Biochemist: What surface of the target does the binder cover?

Structural biologist: A patch of strands and neighbouring loops on a TF-B3 domain-containing protein from Corchorus, including both ends of the chain shown. Everything we say about binding comes from computed structures, with nothing measured.

Biochemist: Here is the target: MALCSKIIEHDDTGRYLTINQIYTEPFPSAAASGKLRVEDNNGIVWILSYRVKSGGTRVFSGDWPRFVQNYKVKAGNTIVIGMNGTGSTDHKIEVM

And the starting antibody Fv: VH: EVQLQQSGPELVKPGASVKISCKASGYNIRKYVMHWVKQSHGKSLEWVGYTFLFMNLKGYNQKFKSKATLTLDNSSRTAYMELRSLTSEDSAVYYCVRGDLPNDKFIWDYWGQGTTLTVSS VL: DIKMTQSPSSMYASLGERVTITCKASQGIGLGLSWFQQKPGKSPKTLIYRASLLDDGVPSRFSGSGSGQDYSLTISSLEYEDMGIYYCLQFKKEPLTFGAGTKLELK

Here is the predicted structure of the unmutated complex.
């Protein structure tokens, strides 16, 4: 399945979003760090820097704090990241 | 209360197509993943694919990509699986299943009652 | 594809017995495993998610354990209503794959 999600915790509303990786898609499996280009439903593109920690946890930064500010992301909201179509290298992001 | 109501049994000829429906009620269908599962011979379970309407995403088990088409209509709250070019190997019970989003809690918490498809020559 | 090898394929057990069913993944799946129960003529029902967490309303006689590649479902004291077919499902990696099932029958 080409998507993952997290119910936002208070610590995610600052510099970093942390996602524990039970499901490996849509993230690149081979890279320990990189950048993820994500597009929201408003057509805004965000560049998230990420790093894979031991145990598979993903930590996102880069544009994440600006995404949080723009959409007023709070604890209890759900973040969803998914692939934009089958086999796409572009990703979608939404707050639910 | 959450319910998934599937269309009734189908008896069809080889080479035909069939469209199985799954009407969802009691929740916002845009915010959950809808999965489809094939059960052959009363036991063997296979994942067919999913739809996620909120982000307009869908995905298929590669085994079923040329066989199945998954759609979801928000206005009627109904998910569909179309199976084409039917053969006897497509005879099975098919389930729709609601799943929450993957990562921390990946639960398939509500199953449709199943739709029996019989493809007979 | 990740193959799930489920054992046994069928078994007989007596009321009150401790029953254990196993699944082995062909590669590491961490906590990405669920267990389902299917009674005759019914849809499957979720028992356990994330390898060890009971779904709401599941009796406490059910438990799950394991990580990595080796997983078990245990019924501490078998009841008549526990007869049916049990399945594991991995959701670590697409395609999502099930074990072949274990039919549990009363002795």
């Amino acid at each position: 399945m080409a998507l993952c999600s997290k119910i936002i915790e208070h610590d995610d509303t600052g510099r970093y979003l942390t996602i524990n990786q039970i499901y490996t898609e849509p993230f690149p499996s081979a890279a320990a760090s990189g950048k993820l280009r994500v597009e929201d439903n408003n057509g805004i593109v965000w560049i998230l820097s990420y790093r894979v920690k031991s145990g598979g946890t993903r930590v996102f930064s880069g544009d994440w704090p600006r995404f949080v500010q723009n959409y007023k992301v709070k604890a209890g909201n759900t973040i969803v990241i998914g692939m934009n179509g089958t086999g796409s290298t572009d990703h979608k992001i939404e707050v639910m | 209360e959450v319910q998934l109501q599937q269309s009734g049994p189908e008896l069809v000829k080889p080479g035909a197509s069939v469209k199985i429906s799954c009407k969802a009620s009691g929740y916002n269908i845009r915010k959950y993943v809808m999965h489809w599962v094939k059960q052959s011979h009363g036991k063997s379970l296979e994942w067919v694919g999913y739809t996620f309407l909120f982000m307009n995403l869908k995905g298929y088990n590669q085994k079923f990509k040329s066989k199945a088409t998954l759609t979801l209509d928000n206005s009627s709250r109904t998910a569909y699986m179309e199976l084409r070019s039917l053969t006897s190997e497509d005879s099975a019970v098919y389930y729709c299943v609601r799943g929450d989003l993957p990562n921390d809690k990946f639960i398939w918490d509500y199953w449709g009652q199943g739709t029996t498809l019989t493809v007979s020559s | 594809d990740i193959k799930m090898t489920q054992s046994p394929s069928s078994m007989y057990a007596s009321l009150g017995e401790r029953v254990t069913i196993t699944c082995k993944a062909s590669q590491g799946i961490g906590l990405g495993l669920s267990w389902f129960q299917q009674k005759p003529g019914k849809s499957p029902k979720t028992l356990i998610y994330r390898a060890s967490l009971l779904d709401d309303g599941v009796p406490s006689r059910f438990s799950g354990s394991g990580s990595g590649q080796d997983y078990s479902l245990t019924i501490s004291s078998l009841e008549y209503e526990d007869m049916g077919i049990y399945y594991c499902l991995q959701f670590k990696k697409e395609p999502l794959t099930f074990g072949a099932g274990t039919k549990l029958e009363l002795k």

H: and L: mark its heavy and light chains, each numbered sequentially; unprefixed residues belong to the target. Each trial is compared with the template, the best design so far.

Is there any predicted binding penalty from H:Phe54 to Leu, H:Met55 to Leu and L:Lys92 to Tyr?

Structural biologist: None; it's a bonus, and this becomes the template. H:Leu54 keeps Glu94 and Met96 and adds Val80, while H:Leu55 preserves the methionine's packing without its backbone hydrogen bond to Lys92. L:Tyr92 trades a hydrogen bond to Ile22 for packing against Thr24 and Glu25 and a backbone bond with Glu25. L:Glu94 also no longer crowds the like-charged Glu25. The mutations come together, so none gets individual credit.

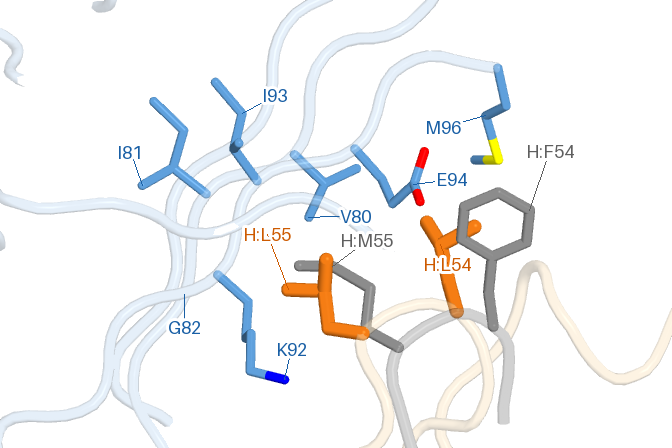
H:Phe54 to Leu and H:Met55 to Leu near Val80, Lys92, Glu94 and Met96, with old side chains gray, new ones orange and target residues blue. Only one of the repeated predictions is pictured each time, with dashes for its possible hydrogen bonds; the discussion ignores those that don't recur across predictions.

Biochemist: Is a variant with H:His35 to Leu, H:Lys58 to Gly and H:Pro102 to Tyr expected to bind less well than the template?

Structural biologist: Yes, less well. H:Leu35 still meets Met1, and H:Gly58 gives up only a glancing touch on Asn84. But H:Tyr102 lies against Met96 instead of Leu3 and Gln21, and H:Asn103 loses its hydrogen bonds to Ser5. I suspect that rearrangement of CDR-H3, though this trial doesn't isolate it.

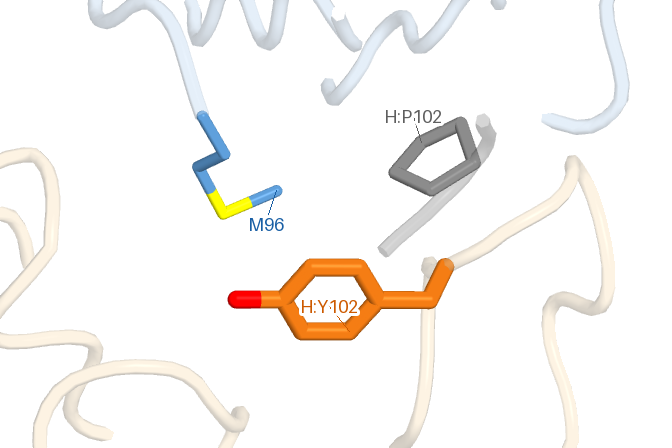
H:Pro102 to Tyr beside Met96, with the old binder laid onto the new pose.

Biochemist: Suppose someone swaps H:Phe52 to Leu. Is that a predicted upgrade for binding?

Structural biologist: No, a downgrade. In CDR-H2, the phenyl ring spans Leu3 and Val80, whereas leucine reaches only Leu3. H:Leu101 picks up Val80, but that apparently can't replace a broad ring covering both hydrophobic side chains.

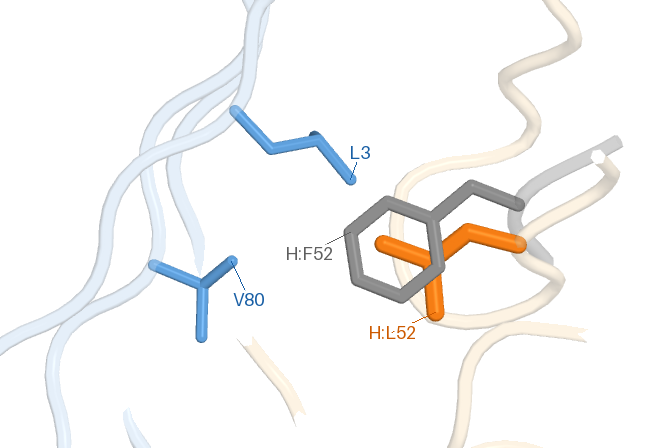
H:Phe52 to Leu with Leu3 and Val80.

Biochemist: Is modelled binding lower or higher after H:Pro102 to Tyr, H:Asn103 to Lys and L:Arg50 to Tyr?

Structural biologist: Lower. H:Tyr102 again goes to Met96. H:Lys103 rests on Ile7, abandoning the asparagine's hydrogen bonds to Ser5, and L:Tyr50 touches Tyr23 without the arginine's hydrogen bond. Any of these losses could contribute.

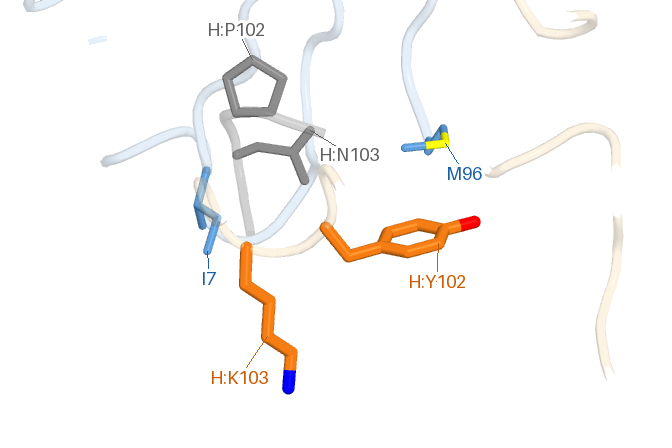
H:Pro102 to Tyr and H:Asn103 to Lys near Met96 and Ile7, with the old binder laid onto the new pose.

Biochemist: Can L:Leu31 to Tyr out-bind the template in the predictions?

Structural biologist: No, it roughly ties, so the leucine stays. Either side chain lies against Tyr23 from CDR-L1, and the ring and hydroxyl find no new partner.

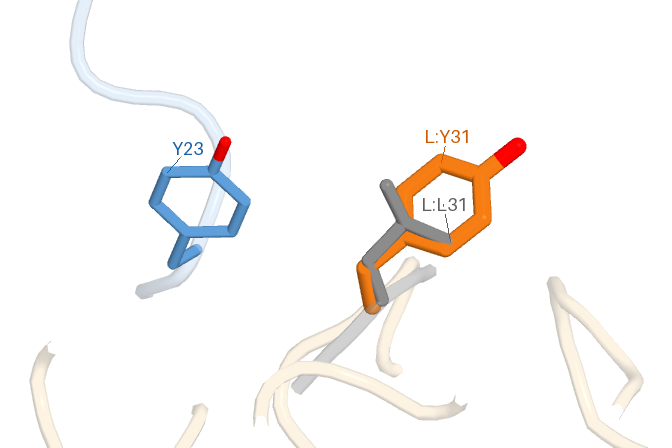
L:Leu31 to Tyr beside Tyr23.

Biochemist: What's the computed binding outcome of H:Ile29 to Phe, H:Leu57 to Met and H:Lys58 to Thr?

Structural biologist: No meaningful shift, and the template stands. Neither residue at H:29 steadily touches the target. H:Met57 keeps Gly82 and Met83 while exchanging Asn84 for Lys92, and H:Thr58 loses a marginal contact with Asn84. These positions look tolerant, unless opposing effects cancel.

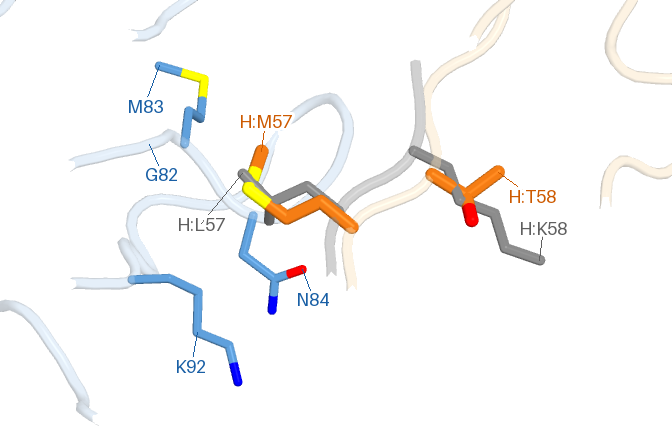
H:Leu57 to Met and H:Lys58 to Thr near Gly82, Met83, Asn84 and Lys92.

Biochemist: Does H:Phe106 to Asp carry a predicted binding penalty?

Structural biologist: Yes, it does. This CDR-H3 ring covers Met1, Tyr23 and Thr24, while aspartate retains only Tyr23. H:Asn103 also loses its hydrogen bonds to Ser5. A short, charged side chain is costly to shield from water and probably makes a poor cover for this largely nonpolar spot.

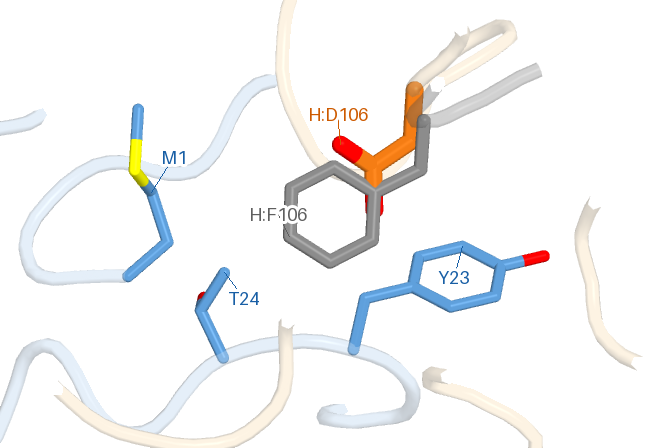
H:Phe106 to Asp with Met1, Tyr23 and Thr24.

Biochemist: Does the L:Gly32 to Ala variant bind less well than the template, as modelled?

Structural biologist: No, it's predicted to bind better, and it becomes the template. The contacts don't explain why: both residues merely graze Tyr23, and a few heavy-chain contacts disappear, including H:Pro102 with Gln21. Alanine restricts the backbone more than glycine and might steady CDR-L1, but that is conjecture.

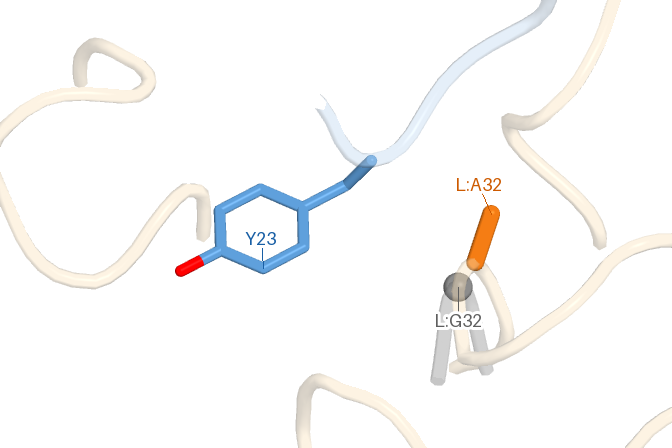
L:Gly32 to Ala near Tyr23.

Biochemist: Say we change H:Pro102 to Phe. Would the predictions call that an upgrade?

Structural biologist: No, a large downgrade. Proline sits against Leu3, but phenylalanine settles on Thr78 and Met96, and neighbouring H:Asn103 loses a hydrogen bond to Ser5 and its packing on Ser5 and Lys6. Proline's compact, rigid ring probably holds the loop where that asparagine can engage the strand.

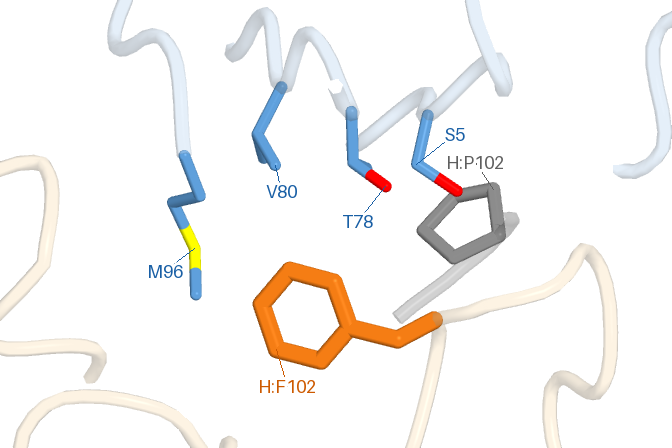
H:Pro102 to Phe near Ser5, Thr78 and Met96, with the old binder laid onto the new pose.

Biochemist: With H:Pro102 to Leu, is predicted binding lower or higher?

Structural biologist: Much lower. Leucine also leaves Leu3 for Met96, and H:Asn103 again comes away from Ser5. So the trouble extends beyond aromatic rings, and hydrophobicity alone seems no substitute for proline's shape.

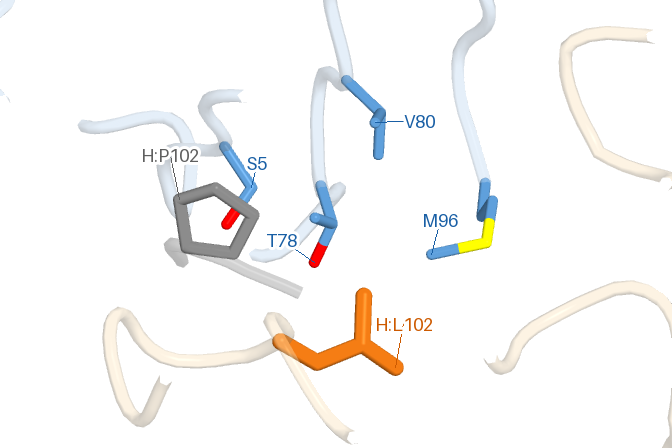
H:Pro102 to Leu near Ser5, Thr78 and Met96, with the old binder laid onto the new pose.

Biochemist: Can a variant with H:Leu55 to Gln, H:Leu101 to Val and H:Phe106 to Ile be expected to out-bind the template?

Structural biologist: No, it falls far short. Its placement on the target is too uncertain to read new contacts. In the template, H:Leu55 nestles against Val80, Lys92, Ile93 and Glu94, H:Leu101 skims the strands, and H:Phe106 covers Tyr23 and Thr24. Making one polar and shrinking the others may weaken several hydrophobic supports at once.

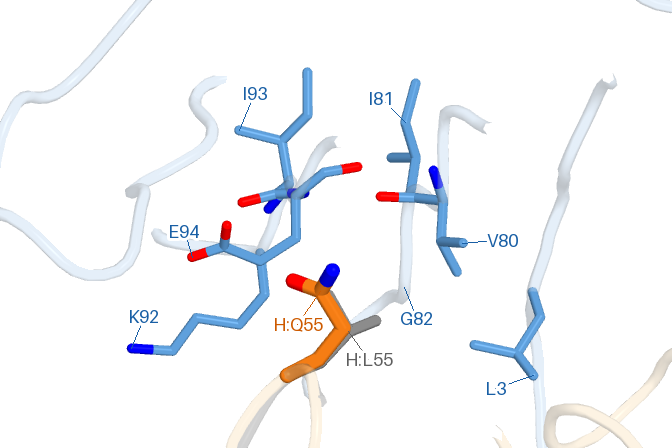
H:Leu55 to Gln near Val80, Lys92, Ile93 and Glu94, with the variant laid onto the earlier design's pose.

Biochemist: What does H:Phe52 to Thr do to computed binding?

Structural biologist: It brings a large reduction. Threonine loses Val80 and hardly reaches Leu3, and the hydrogen bonds from H:Asn103 to Ser5 go too. As with leucine here, a smaller side chain seems to leave the hydrophobic patch underfilled.

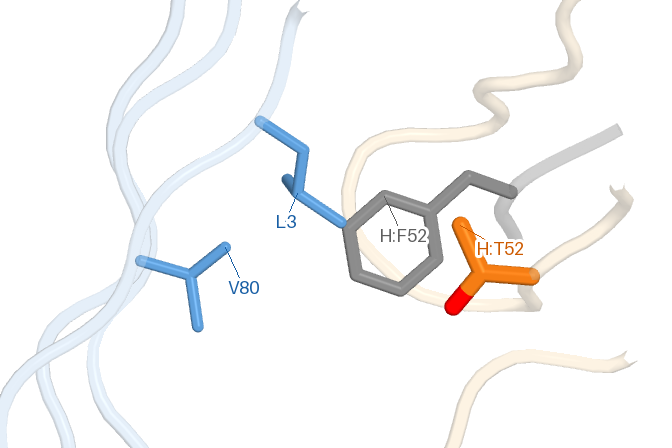
H:Phe52 to Thr with Leu3 and Val80.

Biochemist: Any modelled binding penalty from H:Tyr50 to Val, L:Phe91 to Leu and L:Tyr92 to Phe?

Structural biologist: Yes, a heavy one, though the mutated residues keep their partners. H:Val50 still meets Met1, L:Leu91 still brushes Tyr23 and Thr24, and L:Phe92 retains the packing and the backbone bond with Glu25. Met1 does leave H:Val33 and gain H:Phe52 and H:Leu57, suggesting it is seated differently, but the contacts identify no culprit.

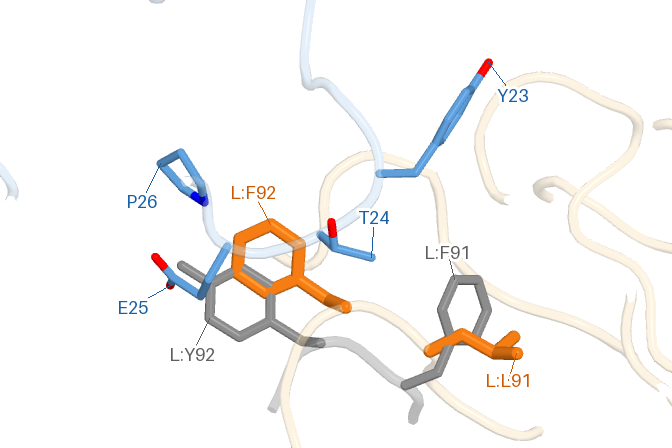
L:Phe91 to Leu and L:Tyr92 to Phe near Tyr23, Thr24, Glu25 and Pro26.

Biochemist: Is the H:Leu101 to Ser variant predicted to bind less well than the template?

Structural biologist: Yes, less well. The leucine only skims Leu3, Ser5, Val80 and Met96, and serine drops the last two while grazing Met1. Next door, H:Pro102 slips from Leu3 to Met96, and H:Asn103 loses its hydrogen bonds to Ser5. The leucine's bulk may matter mostly for positioning the loop.

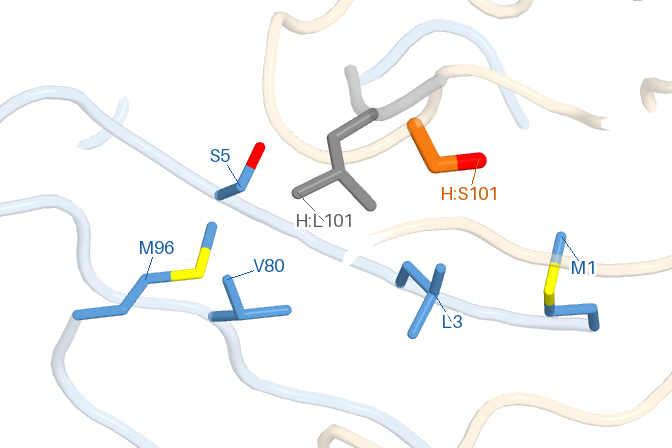
H:Leu101 to Ser near Met1, Leu3, Ser5, Val80 and Met96.

Biochemist: Suppose we swap H:Pro102 to Arg. Would that be an upgrade for modelled binding?

Structural biologist: No, a steep downgrade. Arginine ends up on Met96 with no salt bridge, and H:Asn103 loses packing and a hydrogen bond at Ser5. Aromatic, aliphatic and charged replacements all displace this position similarly, which points to the loss of proline itself.

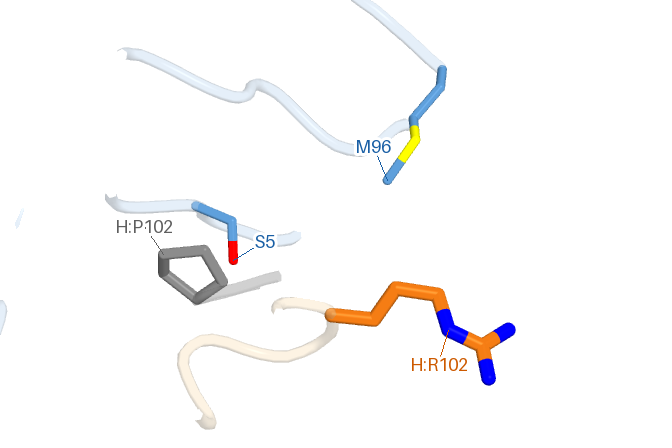
H:Pro102 to Arg near Ser5 and Met96, with the old binder laid onto the new pose.

Biochemist: Is expected binding lower or higher after H:Tyr50 to His?

Structural biologist: Lower. Histidine keeps the packing on Met1 and even adds a hydrogen bond to its backbone. As in the valine-containing variant, though, Met1 picks up H:Phe52 and H:Leu57. Tyrosine's larger ring may seat the methionine better, outweighing the new bond.

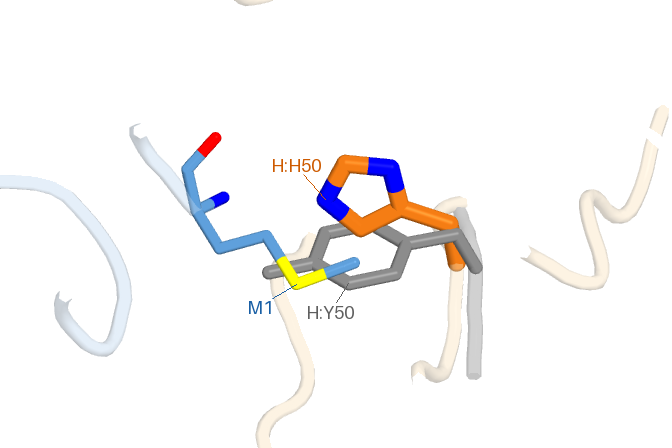
H:Tyr50 to His beside Met1.

Biochemist: In the predictions, can H:Phe52 to Arg, H:Leu54 to Phe and L:Arg50 to Ile together out-bind the template?

Structural biologist: No, they fall far short. H:Arg52 forms a salt bridge with Glu94 and touches Val80 and Met96, but gives up Leu3. H:Phe54 only brushes Asn41 and Glu94, losing the leucine's hold on Val80 and Met96, and L:Ile50 cannot hydrogen-bond to Tyr23. The salt bridge apparently fails to repay these combined losses.

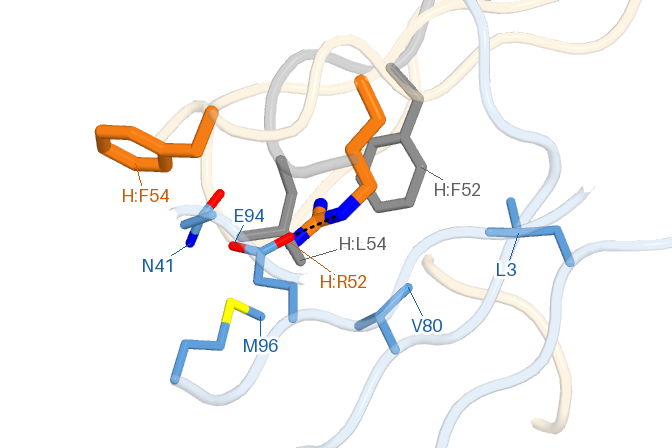
H:Phe52 to Arg and H:Leu54 to Phe near Leu3, Asn41, Val80, Glu94 and Met96.

Biochemist: What's the predicted binding outcome of H:Leu55 to Ile, L:Arg50 to Lys and L:Tyr92 to Arg?

Structural biologist: A large reduction. H:Ile55, branching nearer the backbone, loses Ile93. L:Lys50 keeps the charge but not the hydrogen bond to Tyr23. L:Arg92 preserves the backbone bond with Glu25 and adds one to Thr24, yet lacks the tyrosine's packing. Shape may count for more than chemical resemblance here, though the effects can't be separated.

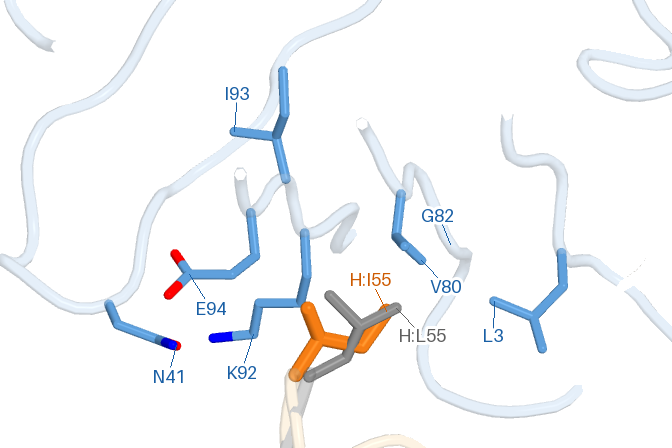
H:Leu55 to Ile near Val80, Lys92, Ile93 and Glu94.

Biochemist: Which design is best overall?

Structural biologist: The one carrying H:Phe54 to Leu, H:Met55 to Leu, L:Lys92 to Tyr and L:Gly32 to Ala. It is predicted to bind far better than the start, with a confidently modelled interface.

Its sequence is: VH: EVQLQQSGPELVKPGASVKISCKASGYNIRKYVMHWVKQSHGKSLEWVGYTFLLLNLKGYNQKFKSKATLTLDNSSRTAYMELRSLTSEDSAVYYCVRGDLPNDKFIWDYWGQGTTLTVSS VL: DIKMTQSPSSMYASLGERVTITCKASQGIGLALSWFQQKPGKSPKTLIYRASLLDDGVPSRFSGSGSGQDYSLTISSLEYEDMGIYYCLQFYKEPLTFGAGTKLELK

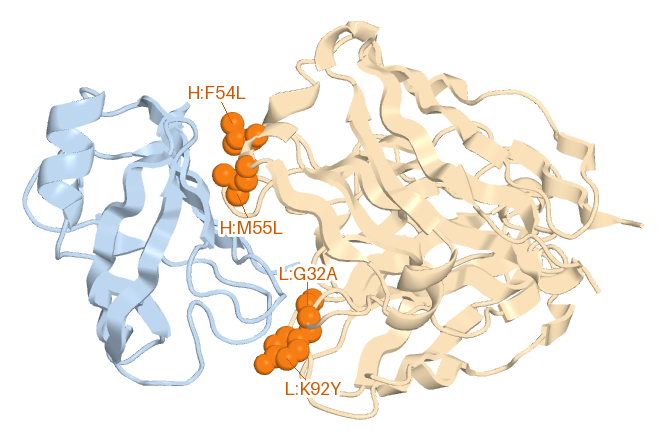
The final complex, with the target pale blue, the binder pale orange and side chains that differ from the start as orange spheres.

Biochemist: So what does this target want from a binder?

Structural biologist: The predictions favor well-fitted hydrophobic cover for its strands: phenylalanine at H:52 spanning Leu3 and Val80, and leucines at H:54 and H:55 over Val80 and the stretch from Lys92 to Met96. In CDR-H3, they favor H:Leu101 and especially H:Pro102, which appear to position H:Asn103 for hydrogen bonding to Ser5. On the target's loops, they favor rings, with H:Tyr50 against Met1, H:Phe106 over Tyr23 and Thr24, and L:Tyr92 along Thr24 and Glu25. L:Arg50 supplies a hydrogen bond to Tyr23, and alanine beats glycine at L:32. Support for H:Leu54, H:Leu55, H:Asn103, L:Arg50 and L:Tyr92 comes only from grouped mutations, while L:31, H:29, H:57 and H:58 seem to allow some freedom.

The predictions argue against replacing that proline, shrinking the heavy-chain rings, putting small polar residues at H:101 or H:106, or giving up close packing to gain a hydrogen bond or salt bridge.